The starting design is a 126-residue nanobody set against a Knr4/Smi1-like domain-containing protein from Leptospira. All structures and binding effects described here are computed, and none has been measured.

Target sequence: MKNGELIKLTLETLKKRLNKNSELVCQNANGSFSTGKCVFNQPIQYEEIIRFQTKLKYELPIDYINFLMINNGCTLFEDSNFGGEILFYRLEEIESNTYEDNAEGFLKIGTIYQENIIINLKLYKKGEPNYLMVKDQHDHFLEAIKLESNFEIWFDRFIICQGEKFWNWKYQTAENYYKE

Starting nanobody: QVQLVESGGGLVQAGDSLRLSCAASGRTSKYVQDGWFRQALGKEREFVAVIHWAGDGTYYTDSVKGRFTISRDNAKNTVYLQMNSLKPEDTAVYYCARIVFDDDDDDDDPEPTIYWGQGTQVTVSS

Predicted complex (target, then binder):
């Protein structure tokens, strides 16, 4: 499988799962289910990616470009009863949603409740395939932690997990689970 | 500095094929995006196709998908646009462009520069 092809398959399959209201049934943690709504923006035109990369002075990853070319951001798994915010920004909205100092070389591409999903463009520029990071919304970019993934592999797992923060599951041991 | 020289334009009939070439010279960088743009008389310059040096991604404007193919020869530092099934609406001046992303880790001022060729005319008669 070529880099940038998985995101096409993931998005196509997810969209086929949605009903006419853009919803699907999700199994929640702790033994319940809900209806999650997924809404996808229109595709970006490649000219806008050219303008963004020129202004940014960094090349965007091919798998993330392919995501934008299919849909320029989206909201995922929104539960009308319990709320939630799983939002991947339109490319043109990234700047206005970046409040942190020292943002050069980092792209905040989305927010999952109180966390931000980050592309480390400096790692990508050096040929590092594991360029994706996560941080608390109140942290500086340099405090972000590595997800040990690129965008499309992480996104596929995120969809399989129905929007659960699977990267935190290693800390949810049996010993820890019942303390809360 | 990068110099871009296009060739391969001309006058053809609808349904014909042409292959444009863009030879690049001057500074070489391993992080480039090479592309073709076109400008029809009285219109703004529009995107046609791009090829990413890293990762070999290719992207096309909708009106040329399936008819045009962008490719490169790294040894010759040359980018090609194979144009098949040409239509009168493909008539334009075609410009080669290169976006150079510096990979100099010592340079605190990396500037992506868009270099343009002088253009080559493609005319498709019905």
């Amino acid at each position: 499988m070529k880099n940038g092809e998985l995101i096409k398959l993931t998005l196509e399959t997810l969209k086929k799962r949605l009903n006419k209201n853009s919803e699907l049934v999700c199994q929640n943690a702790n033994g319940s289910f809900s209806t999650g709504k997924c809404v996808f923006n229109q595709p970006i035109q490649y000219e806008e990616i050219i303008r963004f990369q020129t202004k940014l002075k960094y090349e965007l990853p091919i798998d993330y470009i392919n995501f934008l070319m299919i849909n320029n951001g989206c909201t995922l798994f929104e539960d009308s009863n319990f709320g939630g915010e799983i939002l991947f920004y339109r490319l043109e909205e990234i700047e206005s949603n970046t409040y942190e100092d020292n943002a050069e070389g980092f792209l905040k591409i989305g927010t999952i409740y109180q966390e931000n999903i980050i592309i480390n463009l400096k790692l990508y520029k050096k040929g590092e395939p594991n360029y994706l990071m996560v941080k608390d919304q109140h942290d500086h970019f340099l405090e972000a932690i590595k997800l040990e993934s690129n965008f499309e592999i992480w996104f596929d797992r995120f969809i399989i997990c129905q929007g659960e923060k699977f990267w935190n599951w290693k800390y949810q041991t049996a010993e820890n689970y019942y303390k809360e | 500095q990068v110099q871009l020289v296009e060739s391969g334009g001309g006058l053809v009939q609808a349904g014909d094929s042409l292959r444009l070439s863009c030879a690049a010279s001057g500074r070489t960088s391993k992080y480039v995006q090479d592309g073709w743009f076109r400008q029809a008389l009285g219109k703004e310059r529009e995107f046609v196709a791009v090829i990413h040096w890293a990762g070999d991604g290719t992207y096309y404007t909708d009106s040329v998908k399936g008819r045009f193919t962008i490719s490169r020869d790294n040894a010759k530092n040359t980018v090609y646009l194979q144009m098949n099934s040409l239509k009168p609406e493909d008539t334009a001046v075609y410009y080669c462009a290169r976006i150079v992303f510096d990979d100099d880790d010592d340079d605190d001022d990396p500037e992506p520069t868009i270099y343009w060729g002088q253009g080559t005319q493609v005319t498709v008669s019905s």

Residues are numbered sequentially along each chain, without an antibody numbering scheme. The nanobody meets a surface of helices and connecting loops, using its framework as well as its three binding loops, the CDRs. Its framework residues Phe37 and Phe47 rest on the target's Ile50, while Phe47 and the CDR2 residues Val50, His52 and Tyr59 gather around the target's Tyr46.

From CDR3, Phe101 and Pro112 lie along the target stretch from Gln53 to Glu59, where Gln33 of CDR1 also makes hydrogen bonds. At another part of the site, the binder's Tyr31 and Asp102 hydrogen-bond to the target's Lys125.

Each variant is compared with the reference, meaning the best design up to that point. The first reference is the starting design.

## Variant 1: D56E

With D56E in CDR2, predicted binding is unchanged. The binder's Asp56 only grazes the target's Lys2, and glutamate, with the same charge on a longer side chain, finds no lasting partner. The binder's His52 also stops packing against the target's Tyr46, at no evident cost. The reference keeps Asp56.

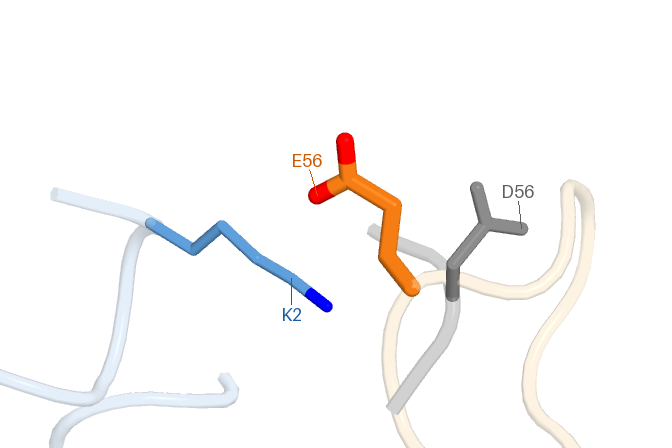
D56E is shown near the target's Lys2, with the old side chain in gray, the new one in orange and the target's residues in blue. The close-ups each come from a single predicted structure, whose polar contacts are dashed; the text counts only contacts that most of the models share.

## Variant 2: G55E

Replacing the neighboring CDR2 residue, G55E, improves predicted binding. Gly55 has no side chain and makes only glancing contact with the target's Lys2 and Ile62, whereas Glu55 packs against Ile62. Although glutamate ends in a charge, its stem is nonpolar, and it plausibly covers surface that glycine leaves open. This variant becomes the reference.

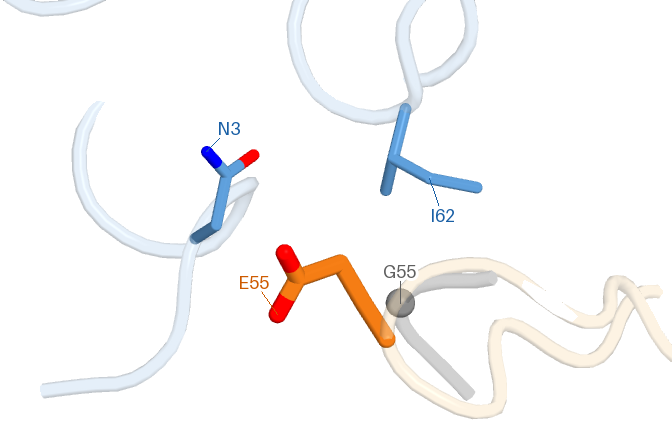
G55E is shown with the target's Asn3 and Ile62.

## Variant 3: K30R

K30R, in CDR1, leaves predicted binding unchanged. The binder's Lys30 has no steady contact with the target, while Arg30 hydrogen-bonds to the backbone of the target's Lys125. The binder's Glu55 also gains a hydrogen bond, to the target's Tyr124. Such bonds may add little when they merely replace bonds to water. The reference stays as it is.

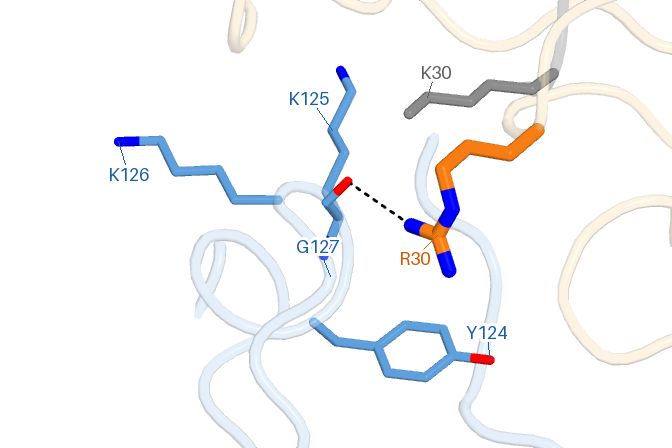
K30R is shown with the target's Tyr124, Lys125, Lys126 and Gly127.

## Variant 4: Y59R

When CDR2 receives Y59R, predicted binding is greatly reduced. In the reference, Tyr59 lies against the target's Tyr46, Ile62 and Ile65 and hydrogen-bonds to its Asn66. With arginine there, the nanobody cannot be placed reliably, so no new contacts can be described. A flexible, charged side chain is probably a poor substitute for a ring on this largely hydrophobic patch. Tyr59 is kept.

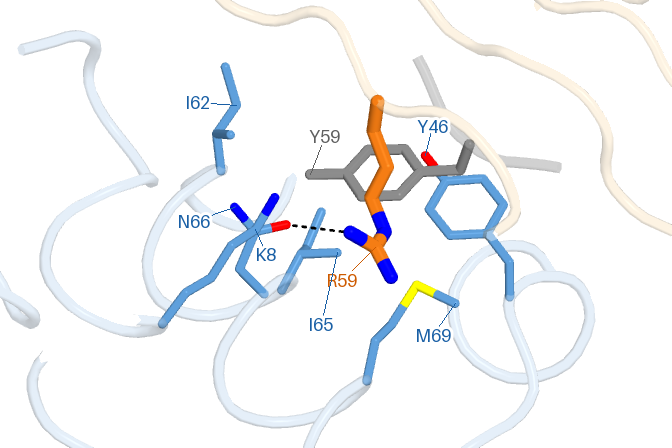
Y59R is shown with the target's Lys8, Tyr46, Ile62, Ile65, Asn66 and Met69.

## Variant 5: K30R and P112V

Combining K30R in CDR1 with P112V in CDR3 improves predicted binding. Arg30 hydrogen-bonds to the backbone of the target's Tyr124, where Lys30 has no stable partner. Pro112, though in contact in the starting design, has no steady contact in the current reference, and Val112 packs against the target's Thr54 and Lys57. Elsewhere in CDR3, Pro110 settles against the target's Lys57 and Tyr58, and Asp107 forms a salt bridge with its Lys125.

Since K30R alone makes no difference on the same reference, the gain probably comes from the valine or from the two together. Removing proline frees the backbone, which may let the loop sit more closely. Both replacements are carried forward.

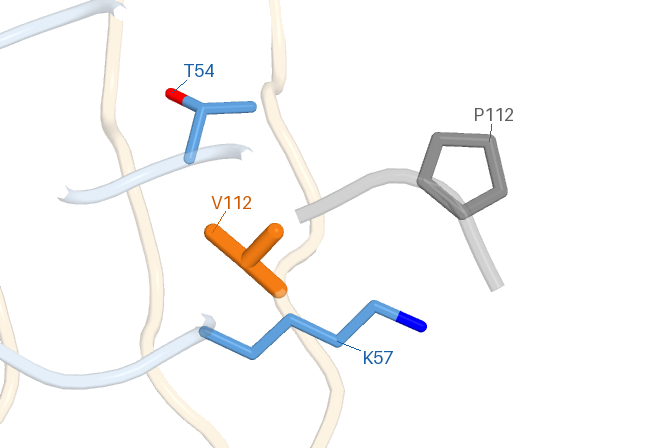
P112V is shown with the target's Thr54 and Lys57, with the old binder laid onto the new pose.

## Variant 6: Y31K

Y31K in CDR1 reduces predicted binding. Tyr31 both hydrogen-bonds to the backbone of the target's Lys125 and packs against that residue, whereas Lys31 keeps only the bond. The binder's Gln33 also loses its bond to the target's Gln53 and its packing on Glu59, and the binder's Phe101 comes away from Lys57.

The ring therefore seems to supply useful packing and to steady nearby contacts. A positive charge beside the target's lysine may add to the penalty. The reference retains Tyr31.

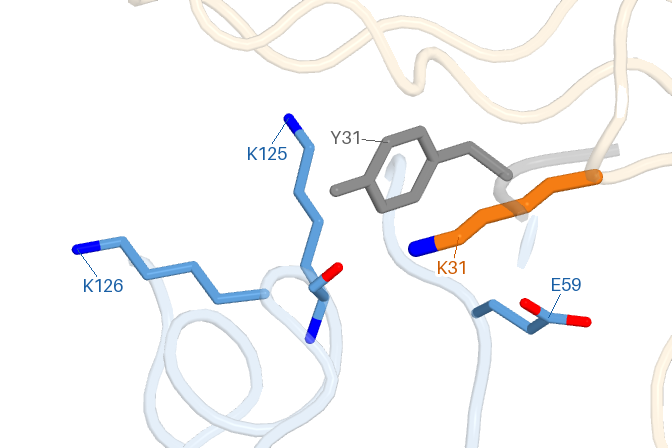
Y31K is shown with the target's Glu59, Lys125 and Lys126.

## Variant 7: D107E

After D107E in CDR3, predicted binding is unchanged. Asp107 packs against the target's Lys122 and forms a salt bridge with its Lys125. Glu107 preserves the packing but loses the bridge, which suggests that this charge pair contributes little, as is common for salt bridges exposed to water. The replacement is not kept.

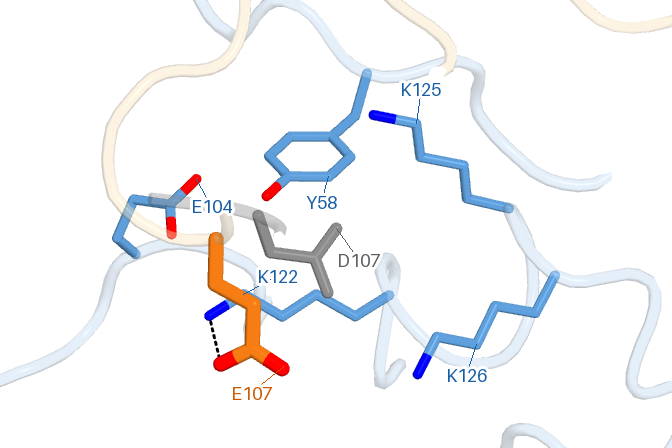
D107E is shown with the target's Tyr58, Glu104, Lys122, Lys125 and Lys126.

## Variant 8: V32K

The CDR1 replacement V32K leaves predicted binding unchanged. Valine and lysine alike only brush the target's Glu59, so the new positive charge forms no salt bridge with it. The binder's Glu55 trades a hydrogen bond to the target's Asn3 for a backbone bond with Lys2, and the bridge from the binder's Asp107 to Lys125 again disappears without apparent cost. Val32 stays.

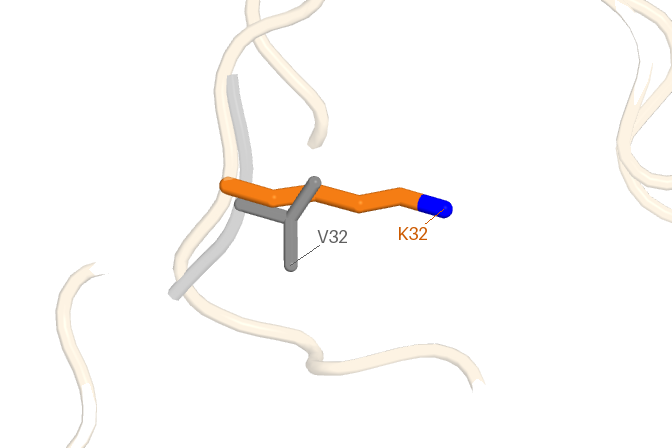
V32K is shown with no target residue close enough to be drawn.

## Variant 9: Y59D

With Y59D in CDR2, predicted binding is sharply reduced. Tyr59 here covers the target's Tyr46, Ile62, Ile65 and Met69 while hydrogen-bonding to Asn66. The aspartate variant yields no trustworthy arrangement of the complex. Since side chains of either charge fare badly, the likely cause is the loss of a broad, uncharged ring that combines packing with a hydrogen bond. The reference is retained.

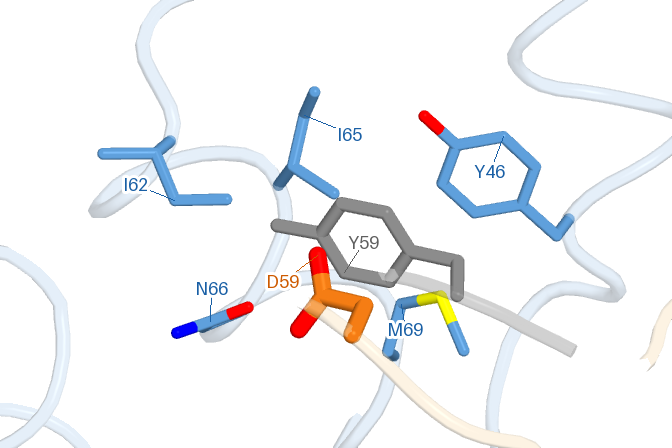
Y59D is shown with the target's Tyr46, Ile62, Ile65, Asn66 and Met69.

## Variant 10: H52L

H52L, also in CDR2, improves predicted binding. His52 hydrogen-bonds to the target's Tyr46 and packs against its Ile62, and Leu52 keeps only the packing. The binder's Gln33 and Tyr59 also lose packing on the target's Glu59 and Ile62, respectively.

These contact changes do not explain the gain. One possibility is that leucine suits the hydrophobic surroundings and is easier to remove from water than polar histidine. This variant is the new reference.

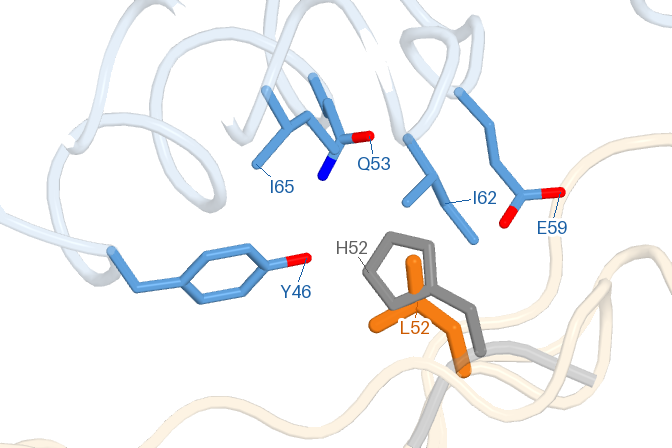
H52L is shown with the target's Tyr46, Gln53, Glu59, Ile62 and Ile65.

## Variant 11: F101G

Under F101G in CDR3, predicted binding is greatly reduced. The Phe101 ring rests on the target's Gln53, Lys57, Tyr58 and Glu59, polar or charged residues whose carbon atoms still offer a surface to pack against. With glycine, no dependable binding position emerges. Removing the ring probably leaves a gap and may also make the loop more flexible. Phe101 is kept.

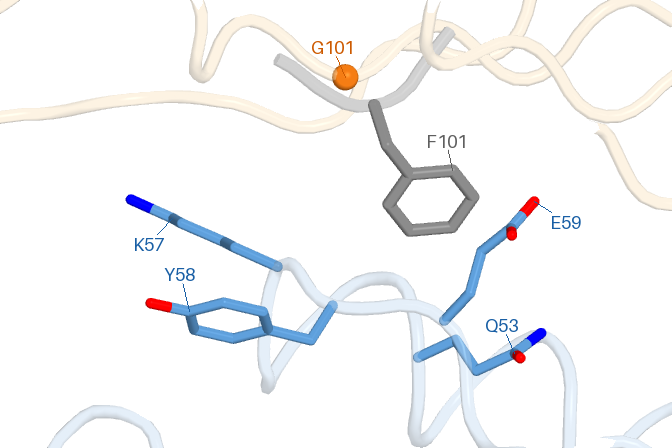
F101G is shown with the target's Gln53, Lys57, Tyr58 and Glu59.

## Variant 12: D104Y

D104Y, within the acidic run of CDR3, leaves predicted binding unchanged. Asp104 makes only marginal contact with the target's Lys125, and Tyr104 makes no persistent contact at all. An aromatic ring apparently offers little where it finds no surface to lie on. The reference keeps aspartate.

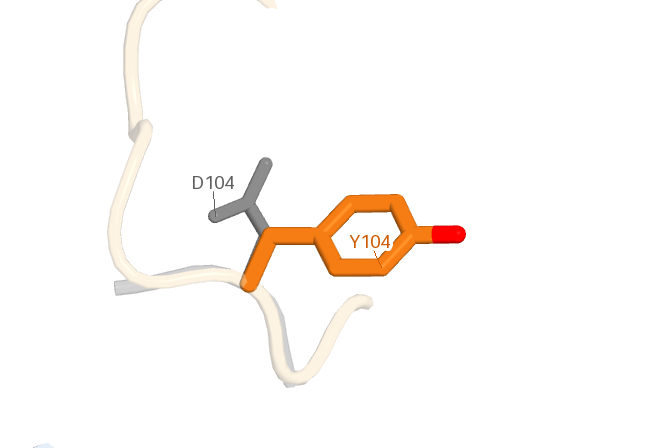
D104Y is shown with no target residue near enough to be drawn.

## Variant 13: D102S

With D102S at the start of that acidic run, predicted binding is improved. Asp102 hydrogen-bonds to the target's Lys125 through its backbone, and Ser102 keeps that bond and adds another to the same lysine. The binder's Asp103 gains a backbone bond to Lys125, and its Asp104 packs against Lys126. In CDR2, Leu52 loses its packing on the target's Ile62, while Glu55 exchanges its bond to Asn3 for a backbone bond with Lys2.

Removing a negative charge beside a lysine might seem unhelpful, but Asp102 forms no salt bridge there. A small, neutral hydroxyl may fit better and ease repulsion among the loop's aspartates. This variant becomes the reference.

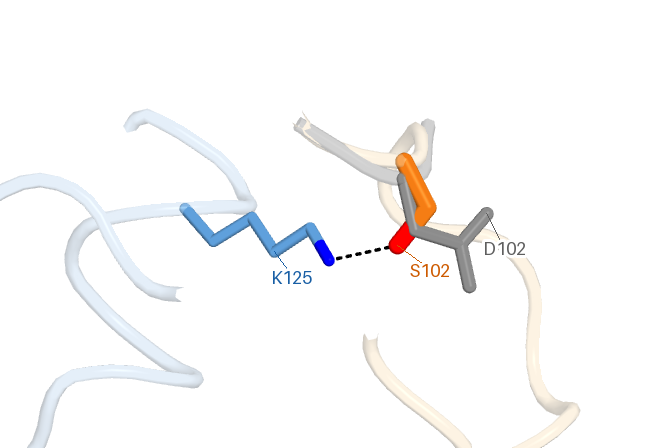
D102S is shown with the target's Lys125.

## Variant 14: V50M

Following V50M in CDR2, predicted binding is unchanged. The binder's Val50 packs against the target's Tyr46, and the longer methionine also reaches the target's Ile50. Meanwhile, the binder's Gln33 loses a hydrogen bond to Tyr46, so gain and loss may cancel. The reference keeps valine.

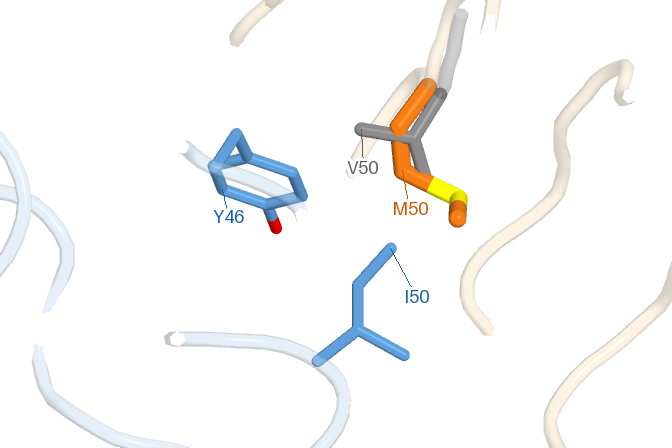
V50M is shown with the target's Tyr46 and Ile50.

## Variant 15: I114L

I114L, near the end of CDR3, leaves predicted binding unchanged. Ile114 only skims the target's Thr54, and Leu114 has no steady contact. Shifting the branch point of so peripheral a side chain seems to matter little, and the replacement is not kept.

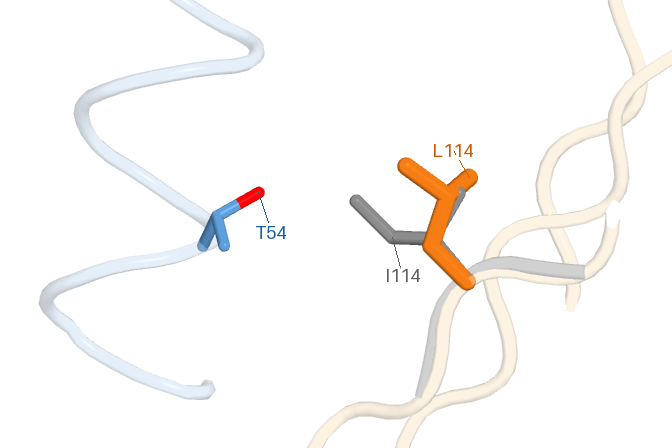
I114L is shown with the target's Thr54.

## Variant 16: R30Y

R30Y in CDR1 reduces predicted binding. Arg30 hydrogen-bonds to the backbone of the target's Lys125, whereas Tyr30 only grazes its Glu59. The binder's Glu55 loses its backbone bond with the target's Lys2, although Leu52 regains its packing on Ile62.

The missing bond at position 30 is unlikely to be the whole explanation, because lysine lacks it too and earlier matches arginine. The position may simply suit a flexible, positive side chain better than a rigid ring. Arg30 stays.

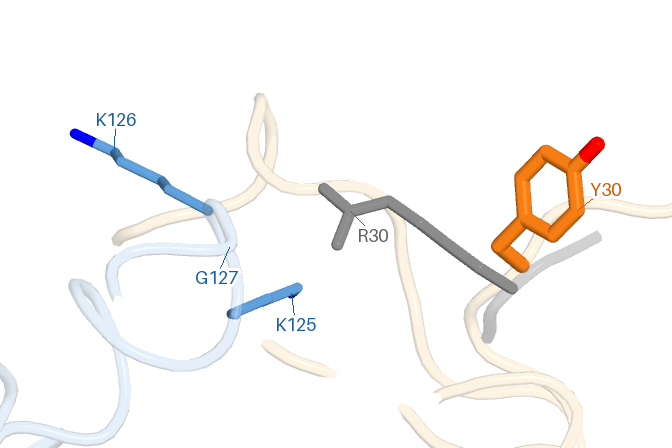
R30Y is shown with the target's Lys125, Lys126 and Gly127.

## The final design

The best design overall is variant 13, which carries K30R, H52L, G55E, D102S and P112V. Its predicted binding is greatly improved over the starting design, and its interface is modelled with confidence.

Final nanobody: QVQLVESGGGLVQAGDSLRLSCAASGRTSRYVQDGWFRQALGKEREFVAVILWAEDGTYYTDSVKGRFTISRDNAKNTVYLQMNSLKPEDTAVYYCARIVFSDDDDDDDPEVTIYWGQGTQVTVSS

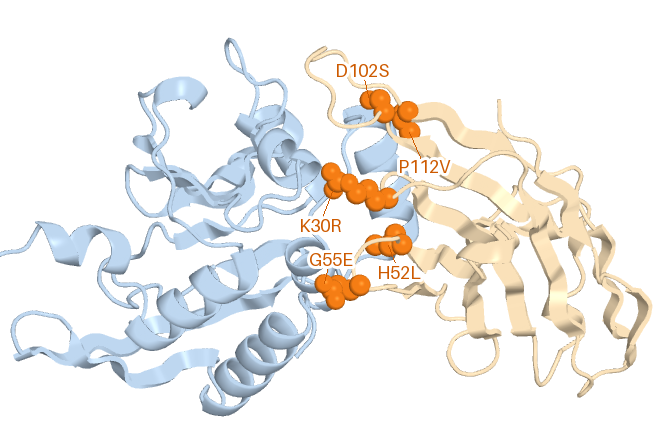
The whole final complex is shown with the target in pale blue, the binder in pale orange and the side chains that differ from the start as orange spheres.

## What this target wants

The predictions favor two aromatic anchors on the binder. Tyr59 covers the target's hydrophobic patch of Tyr46, Ile65 and Met69 and bonds to Asn66, while Phe101 lies on Gln53 and Lys57 through Glu59. The binder's Phe47 and Gln33 add packing and hydrogen bonds around the target's Tyr46, though neither is varied here.

Around these anchors, the predictions favor leucine over histidine at binder position 52, and glutamate over glycine at 55, where it reaches the target's Ile62. Valine at 112, tested only together with Arg30, packs on the target's Thr54 and Lys57. Near the target's Lys125, the preference is for a ring at binder position 31, a small neutral hydrogen-bonding side chain at 102, and arginine rather than tyrosine at 30.

The predictions argue against a charge at binder position 59, glycine at 101 and lysine at 31. The replacements tried at 32, 50, 56, 104, 107 and 114 make little difference. Overall, the models favor well-seated rings and close local fit, and they give little reason to add charge simply because the target carries the opposite one nearby.